# Mutating a minibinder against a cyanobacterial glutamine amidotransferase-like protein

The target was a CobB/CobQ-like glutamine amidotransferase domain-containing protein from Cyanophyceae.

Target sequence: MQGLYFGGGFPEMFAQQLAENIPVRQALREAILTGMPTYAECGGLMYLCEFIVDFAGKSWPMVGVLPTSTIASKGLTLGYRQAIALRDSPLLRTDVVVWGHEFHRSQLTKVPKEPLYRTKGYDSQGQAGTEGWQLYQLHASYIHLHWGGFPSIPARFLQSMSYTGKLS

Starting binder sequence: QPFFFFYIVIYGDDDDDDDDTYTVLARSPVPDDDNGKPKIKIYKFTFSDDGDDEVEAALRALMLMLRLMMQ

Predicted starting complex, target first:
């Protein structure tokens, strides 16, 4: 049983080094495309995109399992989020309500056609938004998901790790 | 304040016994000079549980791993 967790971080600060590590990008791409259960948040989401575009407008190729790219921006997106799963993922069943936060200075060049979440902020009064990606056995979003107090989240993730292909 | 970026590989034990054990490895996708394969920084966390406590042990292992990585 195997799985991947891509937490927060700042892959844009290592964009050239990450782009140059083609063997790692290819190995991770193949594992995810063949169904390895994978969770990615924020910086992890960015690393799994096709490209990261920096403030100078330079594009750096990444893992490329998500059919989108990220563009660095000067604006900070920061806030708490409530999210409702719109479909099953390795972590969540449809209709489960979760909480998390966003903290990033980037935005997507394309939005998901079948989003993972319906979202709202606590101080937002407008229309609910949508966000996040579910393809293969991948759960990816900007939201840093809060696992504390919700043992069903890590439990479901571990249970989804029935993939029998082993990394050596 | 150096920036960092890494990912975590989670392995389950192949043993079909009632005990579930998991190994958690942190890996860096930043290149080194070893054939382009990432060097493994190993933070091995193993736990064994039975019955309903299995979910709690899995949660504790993942939460400890996450706390370690956030340091």
């Amino acid at each position: 049983m195997q799985g991947l967790y891509f937490g927060g971080g700042f892959p844009e600060m290592f964009a050239q080094q990450l782009a140059e590590n083609i063997p790692v990008r290819q190995a991770l791409r193949e594992a995810i495309l063949t169904g390895m259960p994978t969770y990615a948040e924020c910086g992890g989401l960015m690393y799994l995109c096709e490209f990261i575009v920096d403030f100078a407008g330079k594009s750096w190729p990444m893992v490329g399992v998500l059919p989108t790219s990220t563009i660095a921006s000067k604006g900070l997106t920061l806030g708490y989020r409530q999210a409702i799963a719109l479909r099953d993922s390795p972590l969540l069943r449809t209709d489960v309500v979760v909480w998390g936060h966003e903290f990033h200075r980037s935005q997507l060049t394309k939005v998901p056609k079948e989003p993972l979440y319906r979202t709202k902020g606590y101080d937002s009064q407008g229309q609910a938004g949508t966000e996040g990606w579910q393809l293969y056995q991948l759960h990816a979003s900007y939201i840093h998901l809060h696992w504390g107090g919700f043992p069903s989240i890590p439990a479901r993730f571990l249970q989804s790790m029935s993939y029998t292909g082993k990394l050596s | 304040q150096p920036f960092f970026f890494f990912y975590i590989v989670i392995y389950g034990d192949d043993d079909d016994d009632d005990d579930d054990t998991y190994t958690v490895l942190a890996r860096s996708p930043v290149p080194d000079d070893d054939n382009g394969k990432p060097k493994i920084k190993i933070y091995k966390f193993t736990f064994s549980d039975d019955g309903d406590d299995e979910v709690e042990a899995a949660l504790r292992a993942l939460m400890l791993m996450l706390r370690l990585m956030m340091q």

All structures and binding effects described here, however plausible, were computed rather than measured.

## 1. F6Y

F6Y was predicted to be neutral, so the starting binder remained the parent sequence. Binder Phe6, in a loop, had no stable contact with the target, and tyrosine only grazed target Gly7. Binder Phe3 and Val55 lost contact with target Phe10 and Ala155, respectively, at no evident cost.

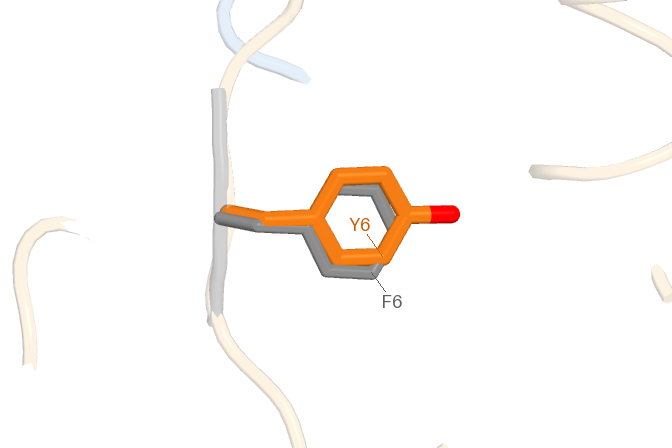
F6Y, with the old side chain in gray and the new in orange; target residues, blue in close-ups, are too distant to appear here. In every panel, a dashed line is a polar contact in that particular model; the description keeps to bonds found in a majority of the models.

## 2. F3A+Y7W

F3A+Y7W gave a predicted loss and was dropped. Binder loop residue Phe3 had rested against target Phe10, Met13 and Phe14, and Tyr7, in the binder's first strand, against target Leu4, Phe6 and Leu28. The variant could not be placed reliably on the target. Alanine may have removed useful nonpolar surface, or tryptophan may have been too bulky, but the effects could not be separated.

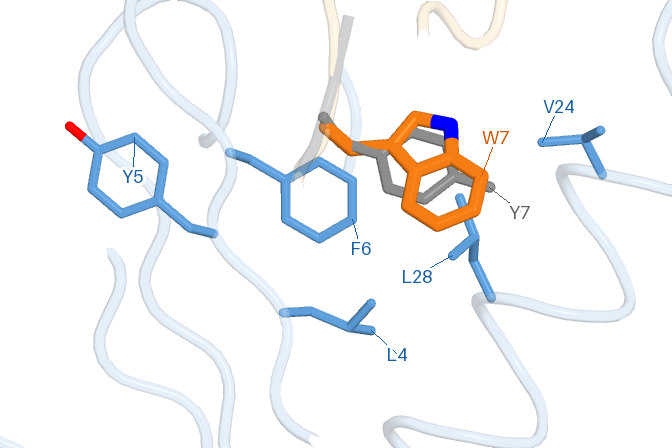
Y7W beside target Leu4, Tyr5, Phe6, Val24 and Leu28.

## 3. P31K

The predicted effect of P31K was neutral, and it was not kept. Binder loop residue Pro31 had touched target Gln17 and Asn21, whereas lysine only brushed Asn21. Binder Phe3 also lost target Met13. The proline's contact with these polar residues seemed dispensable.

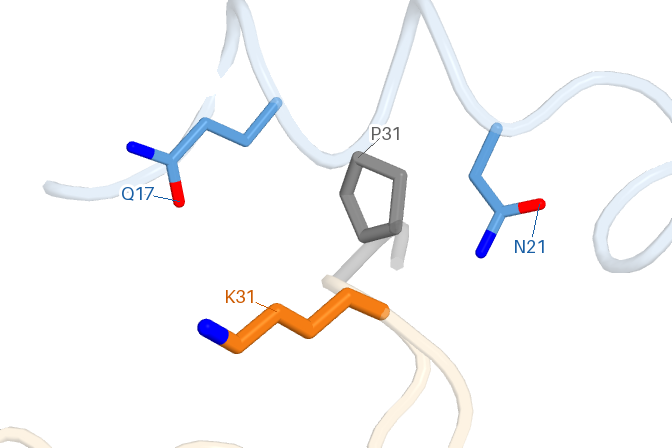
P31K beside target Gln17 and Asn21.

## 4. P38I

P38I was predicted to make little difference, leaving the parent sequence unchanged. Binder Pro38 lay in a loop without lasting target contact. The variant's placement was uncertain, so the result offered no structural lesson.

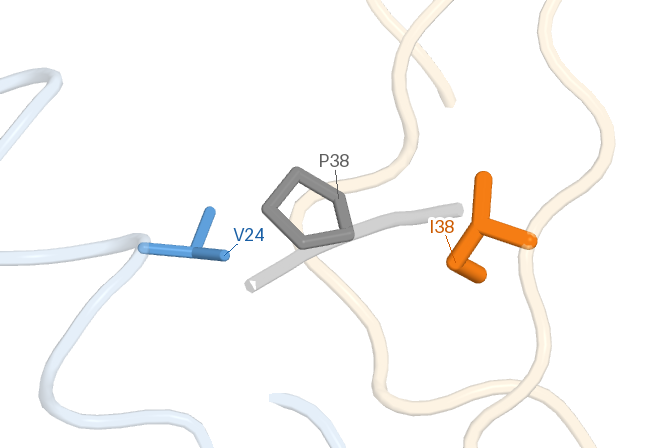
P38I near target Val24, with the variant superimposed on the parent's pose.

## 5. N35M

N35M also came out neutral in the prediction and was set aside. Neither asparagine nor methionine engaged the target consistently from this binder loop, so the added nonpolar surface apparently found no partner. Elsewhere, binder Leu62 lost target Pro154.

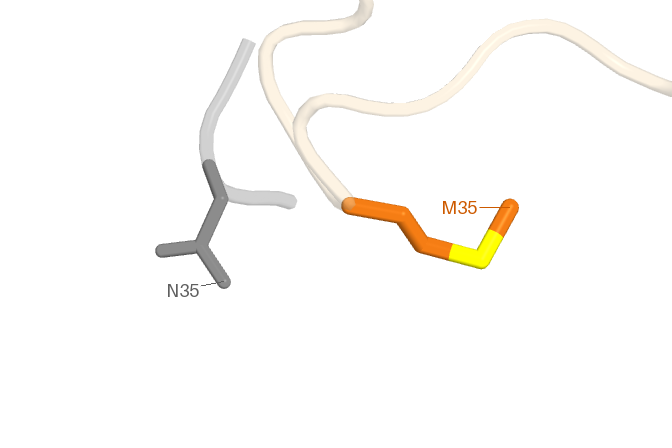
N35M, with the parent superimposed on the new pose and no target residue near enough to draw.

## 6. A58F

A58F produced a large predicted gain and became the parent sequence. Ala58, in the binder's helix, had reached only target Leu158. Phenylalanine kept that contact and extended to target Pro154 and Phe157, probably covering a hydrophobic helical surface that a methyl group could not.

Surrounding contacts shifted too. Binder Ile10 gained target Gly3, binder Val55 gained target Pro154 as binder Leu62 lost it, and binder Leu59 met target Trp147.

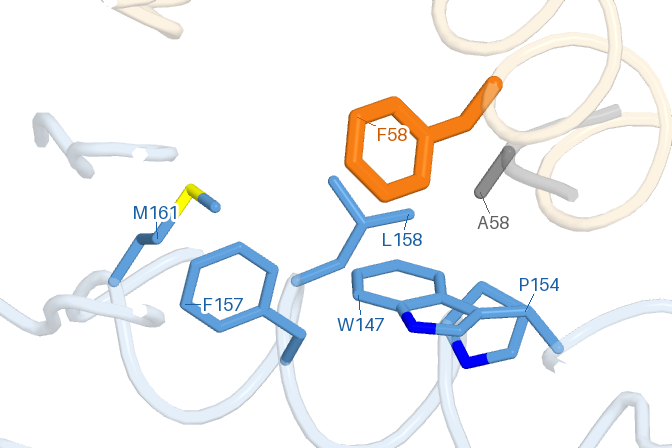
A58F among target Trp147, Pro154, Phe157, Leu158 and Met161.

## 7. G12K

G12K was predicted to be beneficial and was carried forward with A58F. Gly12, in the binder's first strand, had hydrogen-bonded to target Met1 in the starting design but made only glancing contact in the parent sequence. Lysine restored that bond between the backbones and also lay against Met1. Being less flexible than glycine, it may have steadied the strand pairing; no salt bridge was seen.

Binder Phe58 also gained target Trp147, while binder Ile10, Tyr22 and Leu59 lost their packing against target Gly3, Met1 and Pro154, respectively.

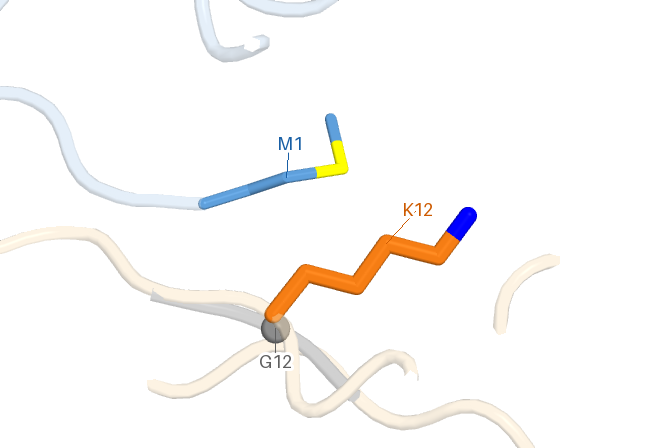
G12K beside target Met1.

## 8. E54R+L59W

Together, E54R+L59W were predicted to be neutral and were not adopted. In the binder's helix, Arg54 touched target Leu158 just as glutamate had, despite the reversed charge. Binder Trp59 kept leucine's contact with target Trp147 and added target Pro154, but binder Phe58 lost Trp147. The larger ring may simply have traded one contact for another.

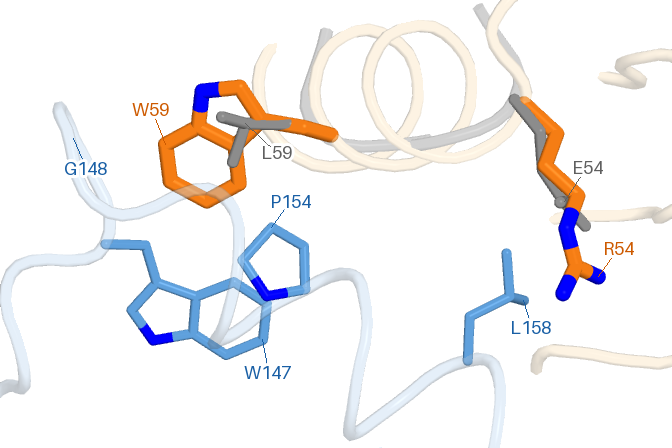
E54R+L59W with target Trp147, Gly148, Pro154 and Leu158.

## 9. L59T+L62S

A large predicted loss followed from L59T+L62S, which was discarded. Both leucines of the binder's helix had contacted target Trp147, and Leu62 also met target Tyr5. Neither smaller, polar replacement held a target contact, and binder Glu54 lost target Leu158.

Binder Phe3 and Phe5 gained target Phe14 and Gly9, respectively, and binder Phe4 formed a backbone hydrogen bond with target Phe10, but these did not compensate. Uncovering the target's aromatic rings was the likely cost, though neither mutation could be blamed individually.

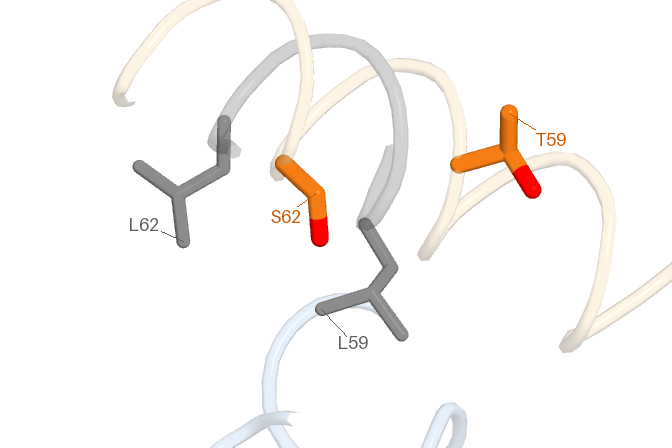
L59T+L62S, with the parent superimposed on the new pose and no target residue near enough to draw.

## 10. Y7R

Y7R was predicted to be strongly deleterious and was rejected. Binder Tyr7 had projected from the first strand onto target Leu4, Phe6 and Leu28. With arginine, no dependable model of the complex emerged. A flexible, charged side chain was presumably a poor substitute for an aromatic ring on this nonpolar patch.

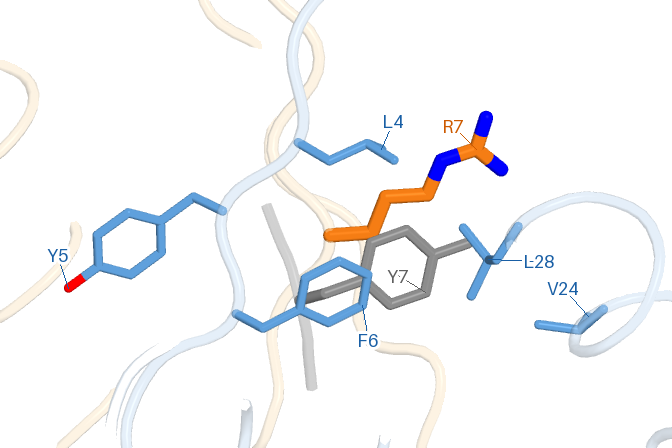
Y7R beside target Leu4, Tyr5, Phe6, Val24 and Leu28.

## 11. Y11K+I42T

Y11K+I42T yielded a predicted gain, and both mutations entered the parent sequence. In the binder's first strand, Lys11 lay against target Gln2 as tyrosine had. Binder loop position 42 had no persistent target contact before or after, and binder Phe3 gained target Phe14. These contacts did not clearly explain the gain. More polar residues may have suited these positions, but neither mutation was tested alone.

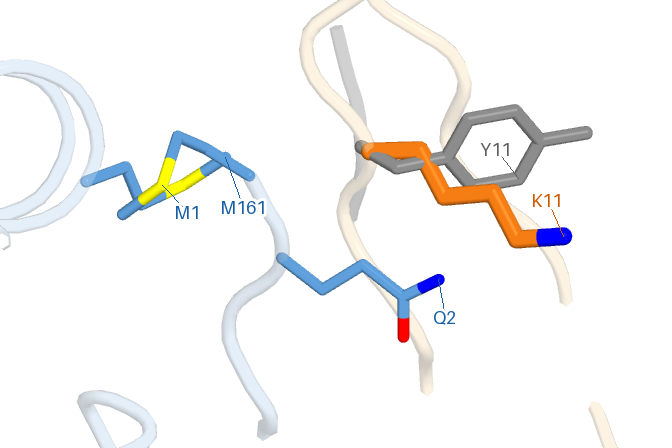
Y11K with target Met1, Gln2 and Met161.

## 12. P29F

For P29F the prediction was a large loss, and proline was retained. Binder loop residue Pro29 had nestled against target Leu18 and Tyr47, with its backbone hydrogen-bonded to target Asn21. Phenylalanine touched target Phe14 and Leu18 but gave up Tyr47 and the hydrogen bond.

Binder Val9 replaced Tyr7 against target Leu4, while binder Pro31 and Val55 lost target Asn21 and Pro151, respectively. The compact, rigid proline probably held a loop shape that phenylalanine could not.

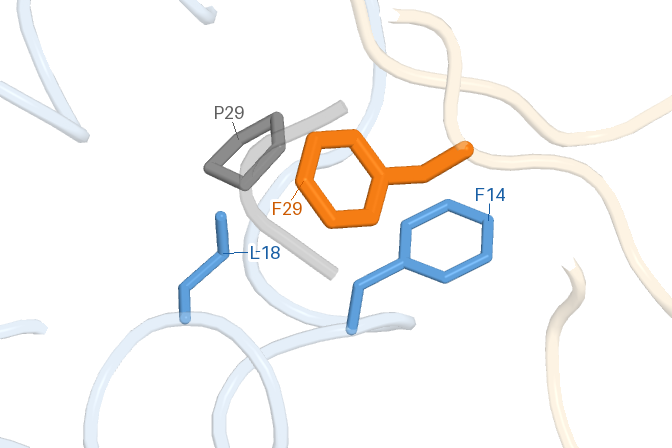
P29F with target Phe14 and Leu18, the parent superimposed on the new pose.

## 13. L25I+P29F

L25I+P29F was predicted to be strongly deleterious and was not kept. Position 25, in the binder's second strand, made no stable target contact with either side chain. Binder Phe29 retained only target Leu18, again losing target Tyr47 and the bond to Asn21.

Binder Phe3 lost target Met13 and Phe14, binder Phe6 gained target Tyr5 and Gly7, and target Leu4 again passed from binder Tyr7 to Val9. P29F alone had sufficed for a large predicted loss, and L25I did not rescue it.

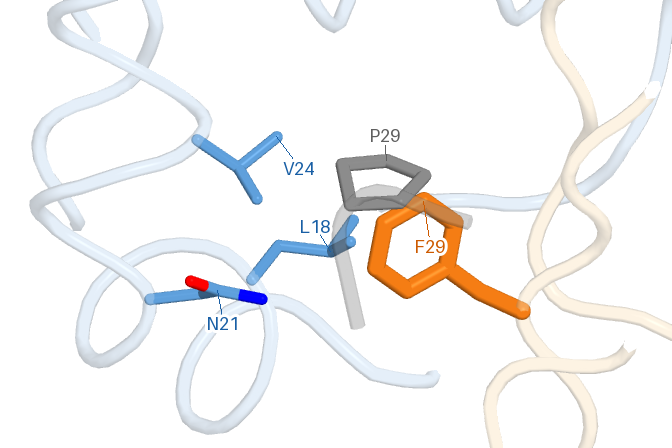
P29F with target Leu18, Asn21 and Val24, the parent superimposed on the new pose.

## 14. Y7G

Y7G brought a large predicted loss, and the parent sequence stood. Glycine left the binder's strand without a side chain for target Leu4, Phe6 and Leu28, and the complex could not be modelled with confidence. Since arginine had also fared badly, losing the tyrosine ring seemed a better common explanation than charge alone.

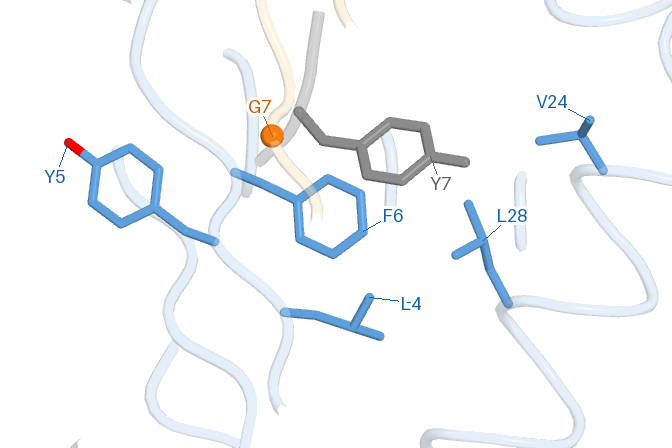
Y7G beside target Leu4, Tyr5, Phe6, Val24 and Leu28.

## 15. V30T

V30T was predicted to be neutral and was not carried forward. Binder loop residue Val30 had contacted target Phe14 and Gln17. Threonine contacted target Gln17 and Leu18 and made a backbone hydrogen bond to target Asn21, while binder Val55 lost target Pro151. Its similar branched shape may explain the tolerance, and the added bond brought no net predicted benefit.

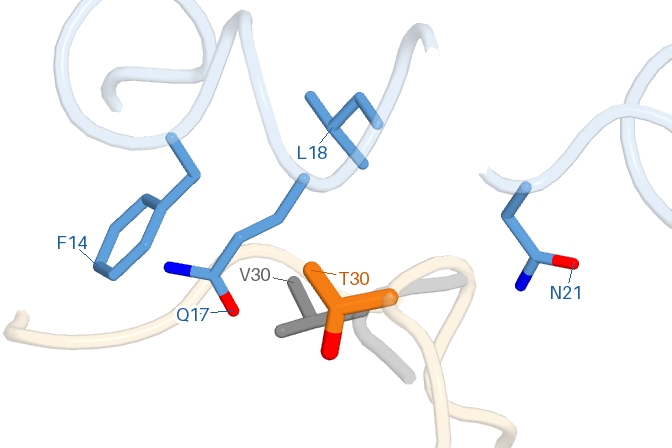
V30T with target Phe14, Gln17, Leu18 and Asn21.

## 16. Y22F

Y22F was predicted to be deleterious, so tyrosine stayed. Either ring, in the binder's second strand, leaned on target Leu158. Binder Val30 gained target Leu18, while binder Phe3 and Val55 lost target Met13 and Pro151, respectively. The hydroxyl appeared to matter, but it had shown no hydrogen bond to the target, and the local contacts left the loss unexplained.

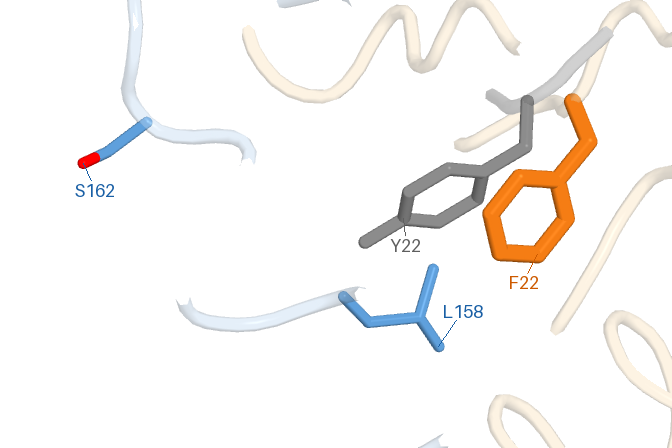
Y22F near target Leu158 and Ser162.

## The resulting design

The best design was variant 11, carrying Y11K+G12K+I42T+A58F, a large predicted gain over the start with a confidently modelled interface.

Final binder sequence: QPFFFFYIVIKKDDDDDDDDTYTVLARSPVPDDDNGKPKIKTYKFTFSDDGDDEVEAFLRALMLMLRLMMQ

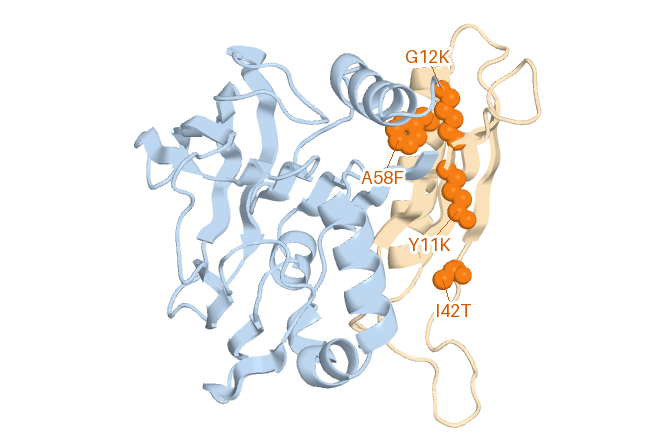
The whole final complex, with the target in pale blue, the binder in pale orange and side chains that differ from the start as orange spheres.

## What the predictions favored

The predictions favored a binder strand paired with the target's first strand, through backbone hydrogen bonds from binder Ile8, Ile10 and Lys12 to target Tyr5, Gly3 and Met1. Lysine was preferred over glycine at binder position 12. At position 7, tyrosine suited target Leu4, Phe6 and Leu28, while arginine and glycine were strongly disfavored. Tryptophan there lost ground in combination with F3A.

On the binder's helix, the predictions favored large hydrophobic side chains. Phe58, against target Trp147, Pro154, Phe157 and Leu158, gave the largest predicted gain, while making Leu59 and Leu62 both small and polar was costly. Nearby, binder position 22 did better with tyrosine than phenylalanine.

In the binder's loops, Phe3 and Phe5 covered largely nonpolar target surface, although neither was tested alone. Proline was strongly preferred over phenylalanine at binder position 29, where it met target Leu18, Asn21 and Tyr47. The mutations tried at binder loop positions 6, 30, 31, 35 and 38 were tolerated but offered no predicted gain.